# Testing replacements in a minibinder against a DUF2089 protein

The target was a DUF2089 domain-containing protein from the Terrabacteria group.

Target sequence: MNNIPKWLENLDDEDINFIKKFILASGSLKEVAGIYNVTYPTVRLRLDRLIQKIELNDKTPSEPYISLIKQLALKGKLDFETAKLLINEYKKIKDVEK

Starting binder: DEEEFSEEEIEEEIFNLAVYAIFLKIIEAMIENGLISKEELEEFKKALKRALKKAEKLAKINPAAAEIAEFLSKSYKKLLAQ

The two are predicted to dock like this:
Amino acid sequence: MNNIPKWLENLDDEDINFIKKFILASGSLKEVAGIYNVTYPTVRLRLDRLIQKIELNDKTPSEPYISLIKQLALKGKLDFETAKLLINEYKKIKDVEK
Amino acid sequence: DEEEFSEEEIEEEIFNLAVYAIFLKIIEAMIENGLISKEELEEFKKALKRALKKAEKLAKINPAAAEIAEFLSKSYKKLLAQ
């Protein structure tokens, strides 16, 4: 069969199906909500959670500090919004050093 | 008529298009691994072209959309080569 990247393996079948439907809908969450017969806020929450899962499962090499923040969030010790804030602020500090 | 979006609605559209770019990386990986049928690939190409047009329209009124449009344009060219 195919060599599936490890970060793709962390997505279950329903995650993959959601991604395909979103792509086919050209990014229209209203269309996706219709497909799933749910409200827009429901599909938006589904989207937000999937994005967070993908970002935290990204196997691209990261600085050890960023990797630690991602791992804490995945283990539920840090909420996803706080993890993103900390990563963004750290990157700003690194850009100033340059 | 359809240009009467609030600033919040414009930001939502830009967010959805940024997510589209992220999800497109996953679709590209699936294509390279043979997980997408030829029929699905053709439908993805059509859908991506529409998303790119959305991003290009938004780029006229929001600079962040221009970066997304550039990314989507590169992805579209890559998919056409498939």
């Amino acid at each position: 069969m195919n060599n599936i990247p490890k970060w793709l393996e962390n997505l279950d079948d329903e995650d993959i199906n959601f991604i395909k439907k979103f792509i086919l809908a050209s990014g229209s969450l209203k269309e996706v909500a219709g497909i799933y017969n749910v409200t827009y806020p429901t599909v938006r929450l589904r989207l937000d959670r999937l994005i967070q899962k993908i970002e935290l499962n990204d196997k691209t090499p990261s600085e050890p500090y960023i990797s630690l923040i991602k791992q804490l969030a995945l283990k539920g010790k840090l909420d996803f919004e706080t993890a993103k804030l900390l990563i963004n602020e750290y990157k700003k500090i690194k850009d100033v050093e340059k | 008529d359809e240009e009467e979006f609030s600033e919040e609605e414009i930001e939502e559209e830009i967010f959805n298009l940024a997510v589209y770019a992220i999800f497109l990386k996953i679709i590209e990986a699936m294509i390279e691994n043979g997980l997408i049928s030829k029929e699905e690939l053709e439908e993805f190409k059509k859908a991506l072209k529409r998303a790119l047009k959305k991003a290009e329209k938004l780029a006229k009124i929001n600079p962040a959309a221009a970066e997304i449009a550039e990314f989507l344009s590169k992805s579209y060219k890559k998919l056409l080569a498939q």

Every structure and outcome described here came from computational prediction rather than measurement.

## 1. E40V

Glu40, in the binder's second helix, formed a salt bridge with target Lys20. Replacing it with valine was predicted to weaken binding, so the starting design remained the incumbent.

Val40 found no lasting partner, and binder Phe23 and Ile27 lost some packing, although Ile26 reached target Leu8. Losing the charge pair was the likely cost.

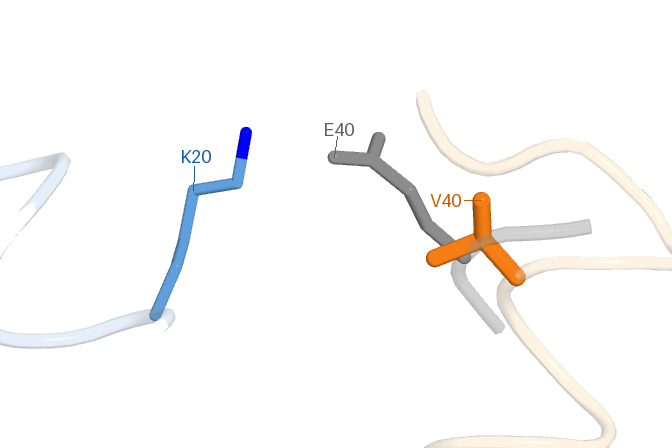
E40V beside target Lys20, with the old side chain in gray, the new one in orange and the target in blue. Dashes in these pictures mark polar contacts in a single prediction; the text goes by what most predictions agree on, which may be fewer bonds.

## 2. I22Y

Ile22, in the binder's first helix, had no consistent contact with the target. With tyrosine there, the modelled interface was about as good as before, and the incumbent stayed.

Tyr22 lay against target Ile54, but this extra contact apparently added little.

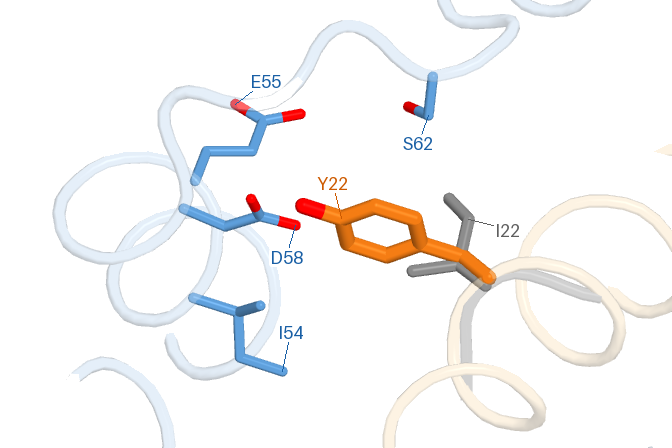
I22Y with target Ile54, Glu55, Asp58 and Ser62, the old binder overlaid on the new pose.

## 3. N33D/L35E

This mutant made two binder residues acidic: Asn33, which brushed the target's N-terminal segment, and loop residue Leu35, which rested on target Ile4. Predicted binding hardly changed, and neither replacement was kept.

The binder shifted. Asp33 met target Met1 and hydrogen-bonded to the backbone of Asn2, while Glu35 only grazed Met1. The new contacts may have offset the lost hydrophobic packing.

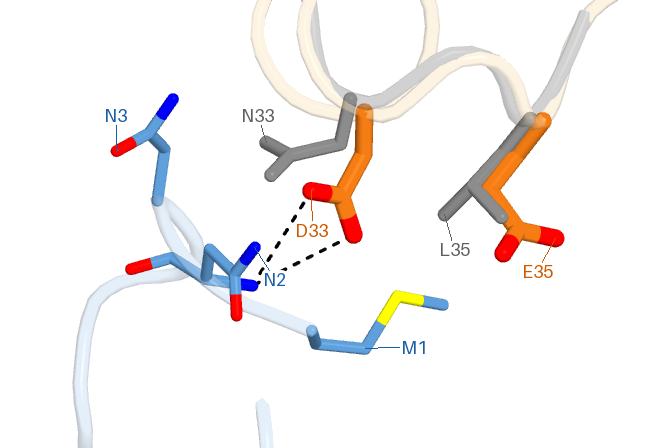
N33D/L35E with target Met1, Asn2 and Asn3, the old binder overlaid on the new pose.

## 4. F15Y/Y20F

One binder ring gained a hydroxyl and another lost one. Phe15 had touched target Arg44 and Ile51, while Tyr20 had lain against target Phe22, Ile23, Ser26 and Gly27 and hydrogen-bonded to the Ile23 backbone. The modelled interface came out roughly level, leaving the incumbent in place.

In a shifted pose, Tyr15 contacted target Arg44, Leu47 and Leu74 and hydrogen-bonded to Asp48. Phe20 lacked the backbone bond and the Gly27 contact. Gain and loss may have cancelled, but neither replacement was tested alone.

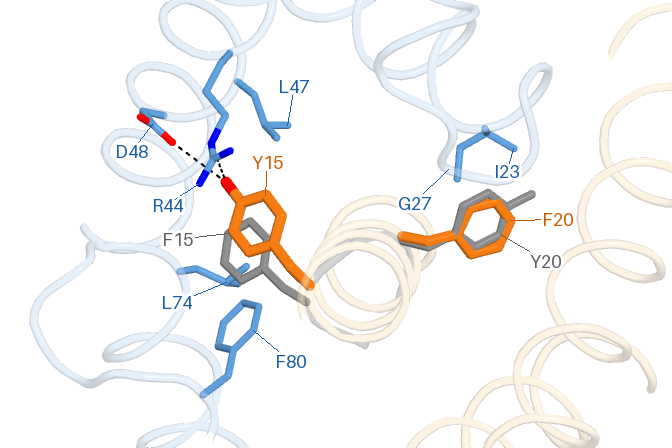
F15Y/Y20F with target residues including Ile23, Gly27, Arg44 and Asp48, the old binder overlaid on the new pose.

## 5. I26V

Binder Ile26, nestled against target Trp7, Ile19 and Ile54, was shortened to valine. This made little difference to predicted binding and was not carried forward.

Val26 kept those partners and added target Leu11, suggesting that either branched hydrophobic side chain suited the site.

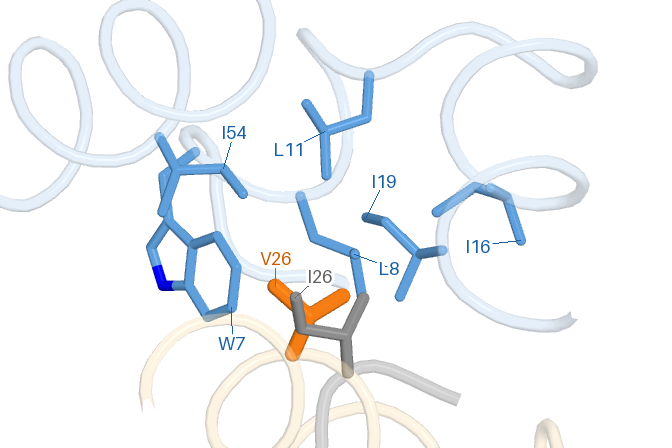
I26V among target Trp7, Leu8, Leu11, Ile16, Ile19 and Ile54.

## 6. E40R

Arginine reversed the charge of binder Glu40, the salt-bridge partner of target Lys20. The modelled interface deteriorated, and glutamate stayed.

Arg40 leaned on target Leu24, but the salt bridge was gone. Since both a neutral and a positive replacement fared worse, the negative charge probably mattered.

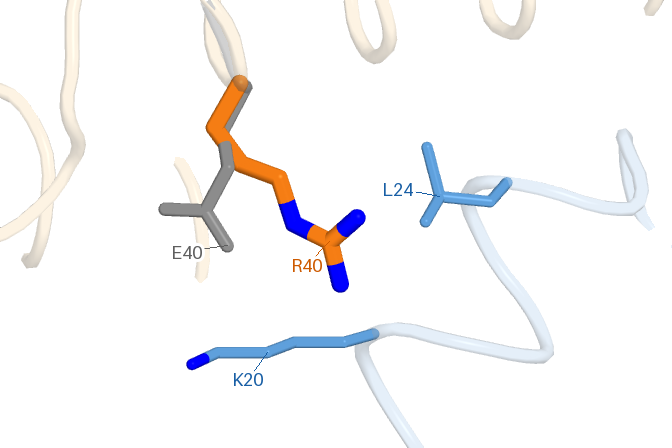
E40R with target Lys20 and Leu24, the old binder overlaid on the new pose.

## 7. F23R

Binder Phe23, in the first helix, sat among target Phe18, Ile19, Phe22, Ile23, Leu47, Leu50 and Ile54. Arginine in its place was predicted to weaken binding greatly, and the mutant was dropped.

No reliable pose emerged, so new contacts could not be assigned. Burying a charge among nonpolar side chains, with no partner to compensate for lost water, was probably too costly.

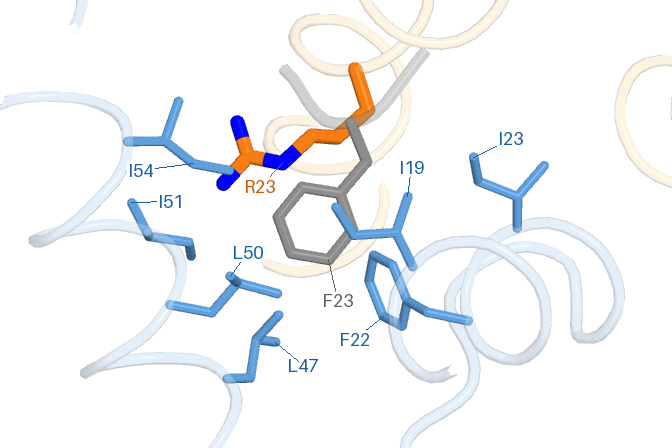
F23R with target Ile19, Phe22, Ile23, Leu47, Leu50, Ile51 and Ile54.

## 8. L24G/A51L

Binder Leu24, which touched target Ile23 from the first helix, became glycine. Ala51, which touched target Ser26 from the second, became leucine. The modelled interface deteriorated sharply, and the incumbent stood.

Gly24 lost hold of the target, while Leu51 still met Ser26. The binder moved, gaining contacts around target Lys20, but its Phe23 lost target Phe18 and Leu50, and its Lys54 lost a hydrogen bond to the Ser26 backbone. Glycine may have loosened the helix, or leucine may have crowded the target loop; the two effects could not be separated.

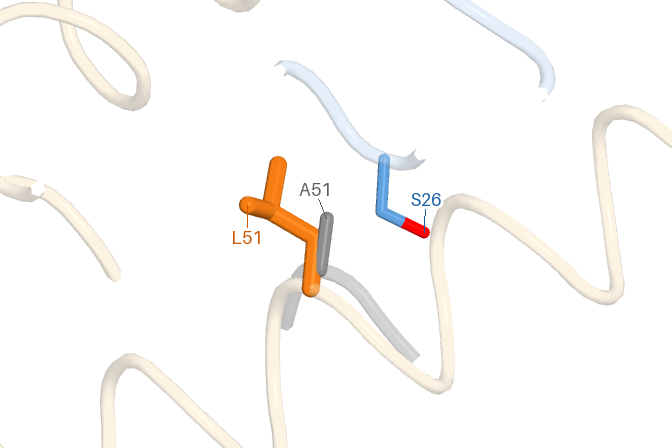
A51L beside target Ser26, the old binder overlaid on the new pose.

## 9. M30A

Met30 reached from the binder's first helix to target Leu8 and Ile16. Trimming it to alanine was predicted to weaken binding, so methionine was retained.

Ala30 made no persistent contact and was presumably too short to cover this hydrophobic patch.

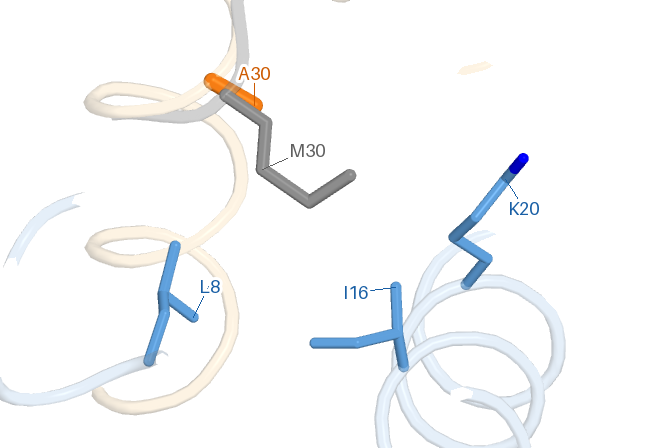
M30A with target Leu8, Ile16 and Lys20.

## 10. K25L

Leucine replaced Lys25, a first-helix binder residue that only skimmed target Trp7. The modelled interface neither improved nor deteriorated appreciably, and the incumbent was unchanged.

Leu25 settled against target Leu72 and Lys77. As with I22Y, added packing outside the main hydrophobic patch seemed to bring little benefit.

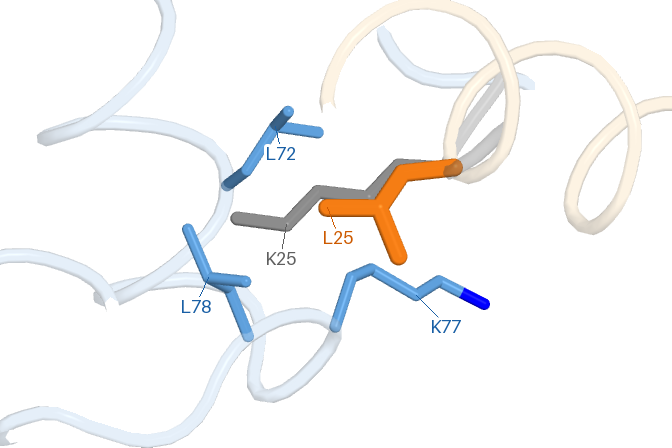
K25L with target Leu72, Lys77 and Leu78, the old binder overlaid on the new pose.

## 11. E2F

Glu2, in the binder's N-terminal loop, had no stable partner on the target. When it became phenylalanine, the modelled interface improved, and this mutant became the incumbent.

Phe2 made no stable contact either, and binder Ile27 lost its contact with target Ile23. The contacts did not explain the gain.

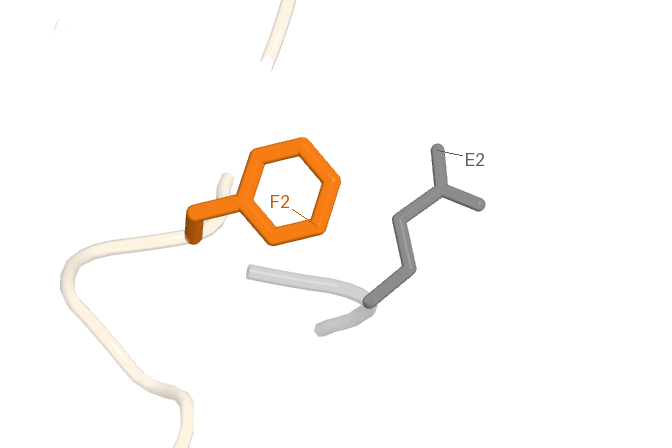
E2F, the old binder overlaid on the new pose, with no target residue near enough to draw.

## 12. F23M

On the E2F background, methionine replaced binder Phe23 within the target's hydrophobic cluster around Phe22 and Leu50. The replacement was predicted to weaken binding and was discarded.

Met23 retained target Ile19, Phe22, Ile23, Leu50 and Ile54 but lost Phe18 and Leu47. A slim, flexible chain probably filled the pocket less completely than the ring.

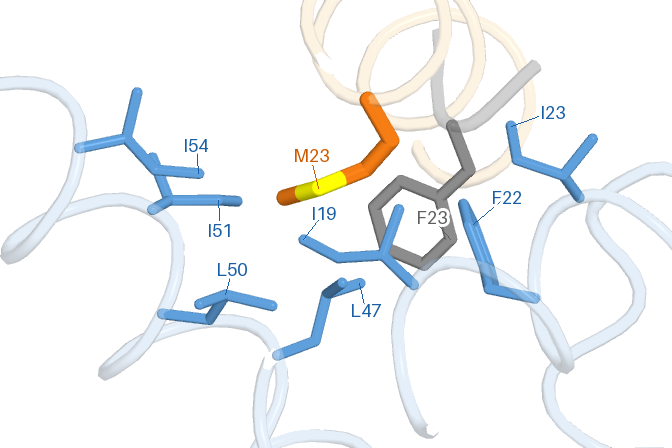
F23M among target Ile19, Phe22, Ile23, Leu47, Leu50, Ile51 and Ile54.

## 13. D1N

The binder's first residue, Asp1, had no regular contact with the target and was changed to asparagine. This was predicted to strengthen binding, and D1N joined E2F in the incumbent.

Asn1 also lacked a partner, so the contacts offered no explanation. Both retained replacements removed negative charge from the N-terminus, but any causal link was speculative.

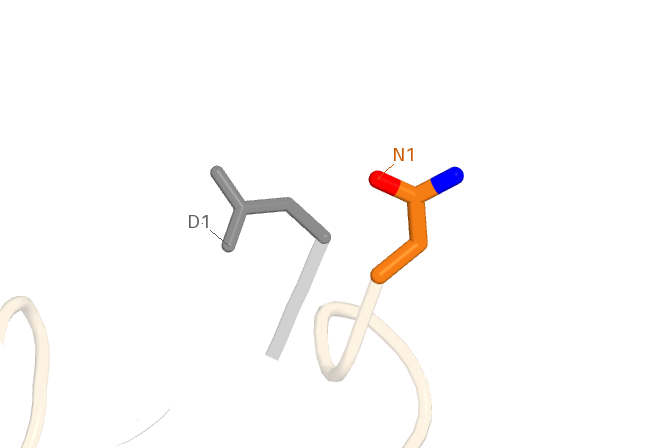
D1N, the old binder overlaid on the new pose, with no target residue within drawing range.

## 14. F23R

Arginine was tried at binder position 23 on the D1N/E2F background, where phenylalanine still contacted target Phe18, Phe22 and their aliphatic neighbours. The modelled interface deteriorated severely, and the incumbent held.

Again the binder could not be placed with confidence. The altered N-terminus apparently did nothing to make a charge tolerable in this pocket.

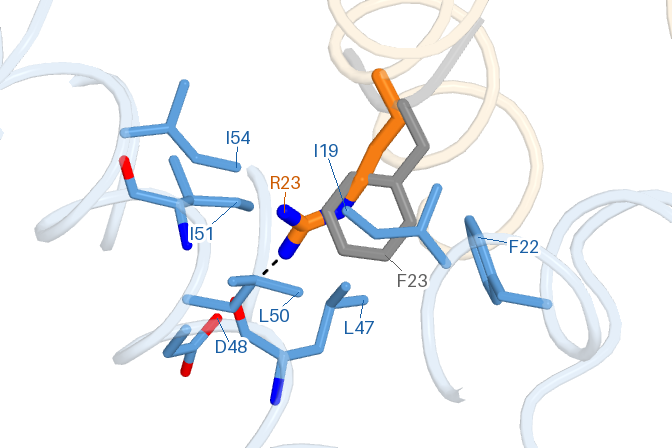
F23R with target Ile19, Phe22, Leu47, Asp48, Leu50, Ile51 and Ile54.

## 15. Y20L

Binder Tyr20 spanned target Phe22, Ile23, Ser26 and Gly27 and hydrogen-bonded to the Ile23 backbone. Leucine at this position was predicted to weaken binding and was not adopted.

Leu20 kept Phe22 and Ile23 but lost the hydrogen bond and the loop residues. Phenylalanine had still reached Ser26 and was tolerated alongside F15Y, so the ring's reach may have mattered more than its hydroxyl.

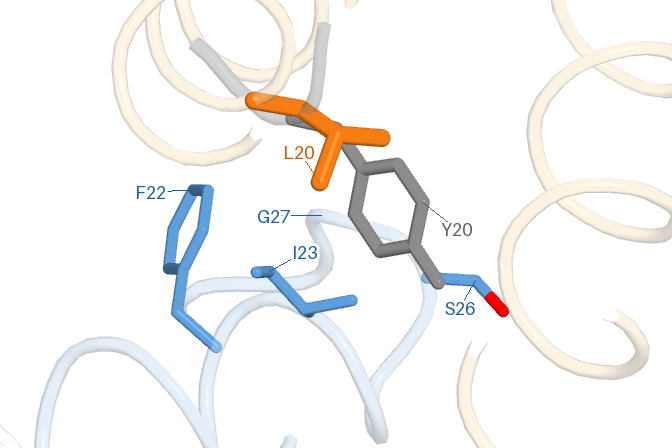
Y20L with target Phe22, Ile23, Ser26 and Gly27.

## 16. E67Q

Glu67, in the binder's third helix, made no sustained target contact and was replaced by glutamine. Predicted binding stayed about the same, and so the incumbent remained.

Gln67 did not engage the target either. Removing a negative charge was evidently not helpful everywhere on the binder.

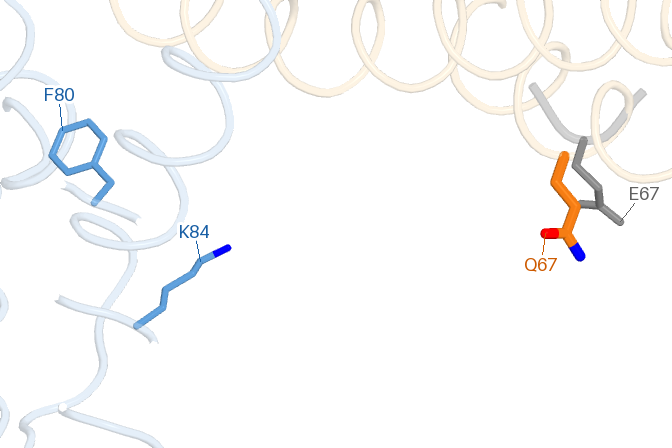
E67Q with target Phe80 and Lys84.

## 17. F23Y

This mutant added a hydroxyl to binder Phe23, whose ring lay between target residues including Phe18, Phe22, Leu47 and Ile54. A large deterioration of the modelled interface followed, and phenylalanine was kept.

Tyr23 preserved most of the packing, traded target Ile54 for Ile51 and hydrogen-bonded to the backbone of target Leu47. That bond probably could not repay the cost of fitting a polar group into a snug, nonpolar pocket.

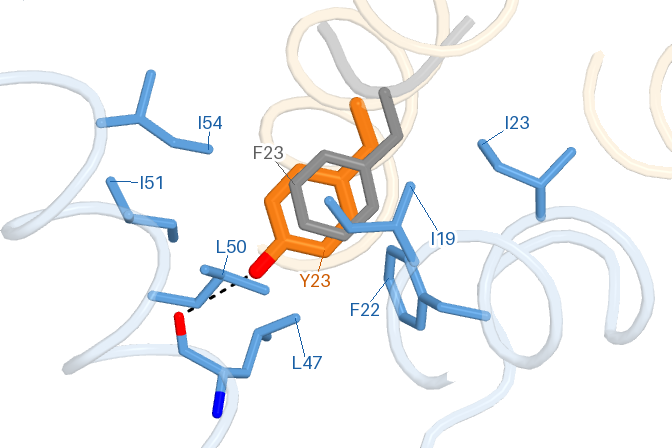
F23Y among target Ile19, Phe22, Ile23, Leu47, Leu50, Ile51 and Ile54.

## 18. N16Q/V19A

Two residues about a turn apart in the binder's first helix changed together. Asn16, which in the incumbent only grazed target Phe22, Gly27, Leu29, Tyr40 and Leu47, grew to glutamine. Val19, which rested on target Phe22, Leu47 and Ile51, shrank to alanine. The modelled interface improved, and both replacements entered the incumbent.

Gln16 lay against target Leu29 and hydrogen-bonded to its backbone. Ala19 kept Phe22 and Leu47, while binder Phe23 picked up Ile51. Binder Ile22 and Ile27 also gained contacts, with target Ile54 and Ile23 respectively. The longer amide may have reached the backbone more easily, and the smaller neighbour may have let the helix settle closer, but neither could be credited alone.

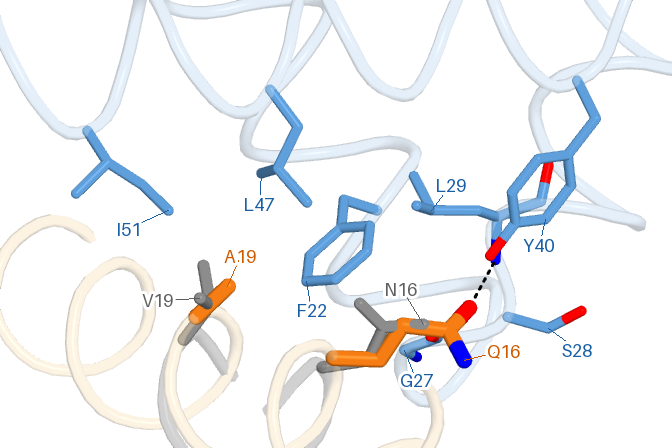
N16Q/V19A with target Phe22, Gly27, Ser28, Leu29, Tyr40, Leu47 and Ile51.

## The resulting design and the target's preferences

The best design carried D1N/E2F/N16Q/V19A, a combination predicted to strengthen binding greatly over the start, and its interface was modelled with confidence.

Final binder: NFEEFSEEEIEEEIFQLAAYAIFLKIIEAMIENGLISKEELEEFKKALKRALKKAEKLAKINPAAAEIAEFLSKSYKKLLAQ

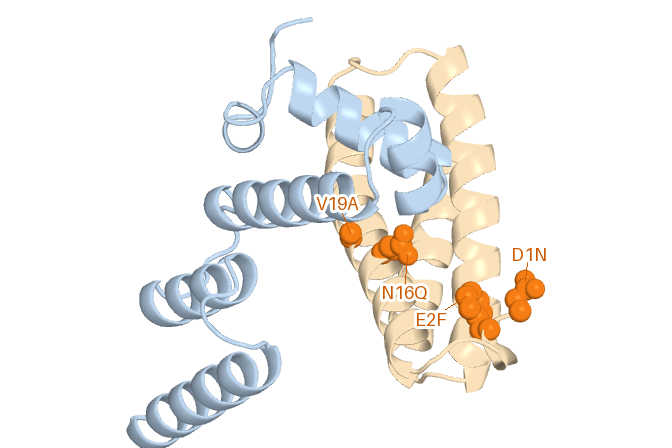
The whole final complex, with the target in pale blue, the binder in pale orange and side chains that differ from the start as orange spheres.

The predictions favored a hydrophobic face on the binder's first helix, centred on Phe23. Around it, they favored an aromatic ring at position 20, isoleucine or valine at 26, and a long nonpolar side chain such as methionine at 30. Gln16 and Ala19 were favored as a pair, while Asn1 and Phe2 helped for reasons the contacts did not reveal.

Polar contacts bordered this face. Binder position 40 did best with an acidic side chain opposite target Lys20. Binder Glu12 engaged target Tyr40 and Arg44, and binder Arg50 and Lys54 hydrogen-bonded around target Ser26, although those three binder residues were never varied.

Extra peripheral contacts alone earned little. The predictions argued against breaking the salt bridge to target Lys20, shortening binder residue 20 to leucine or 30 to alanine, and especially against combining L24G with A51L or putting a charge or hydroxyl at binder position 23.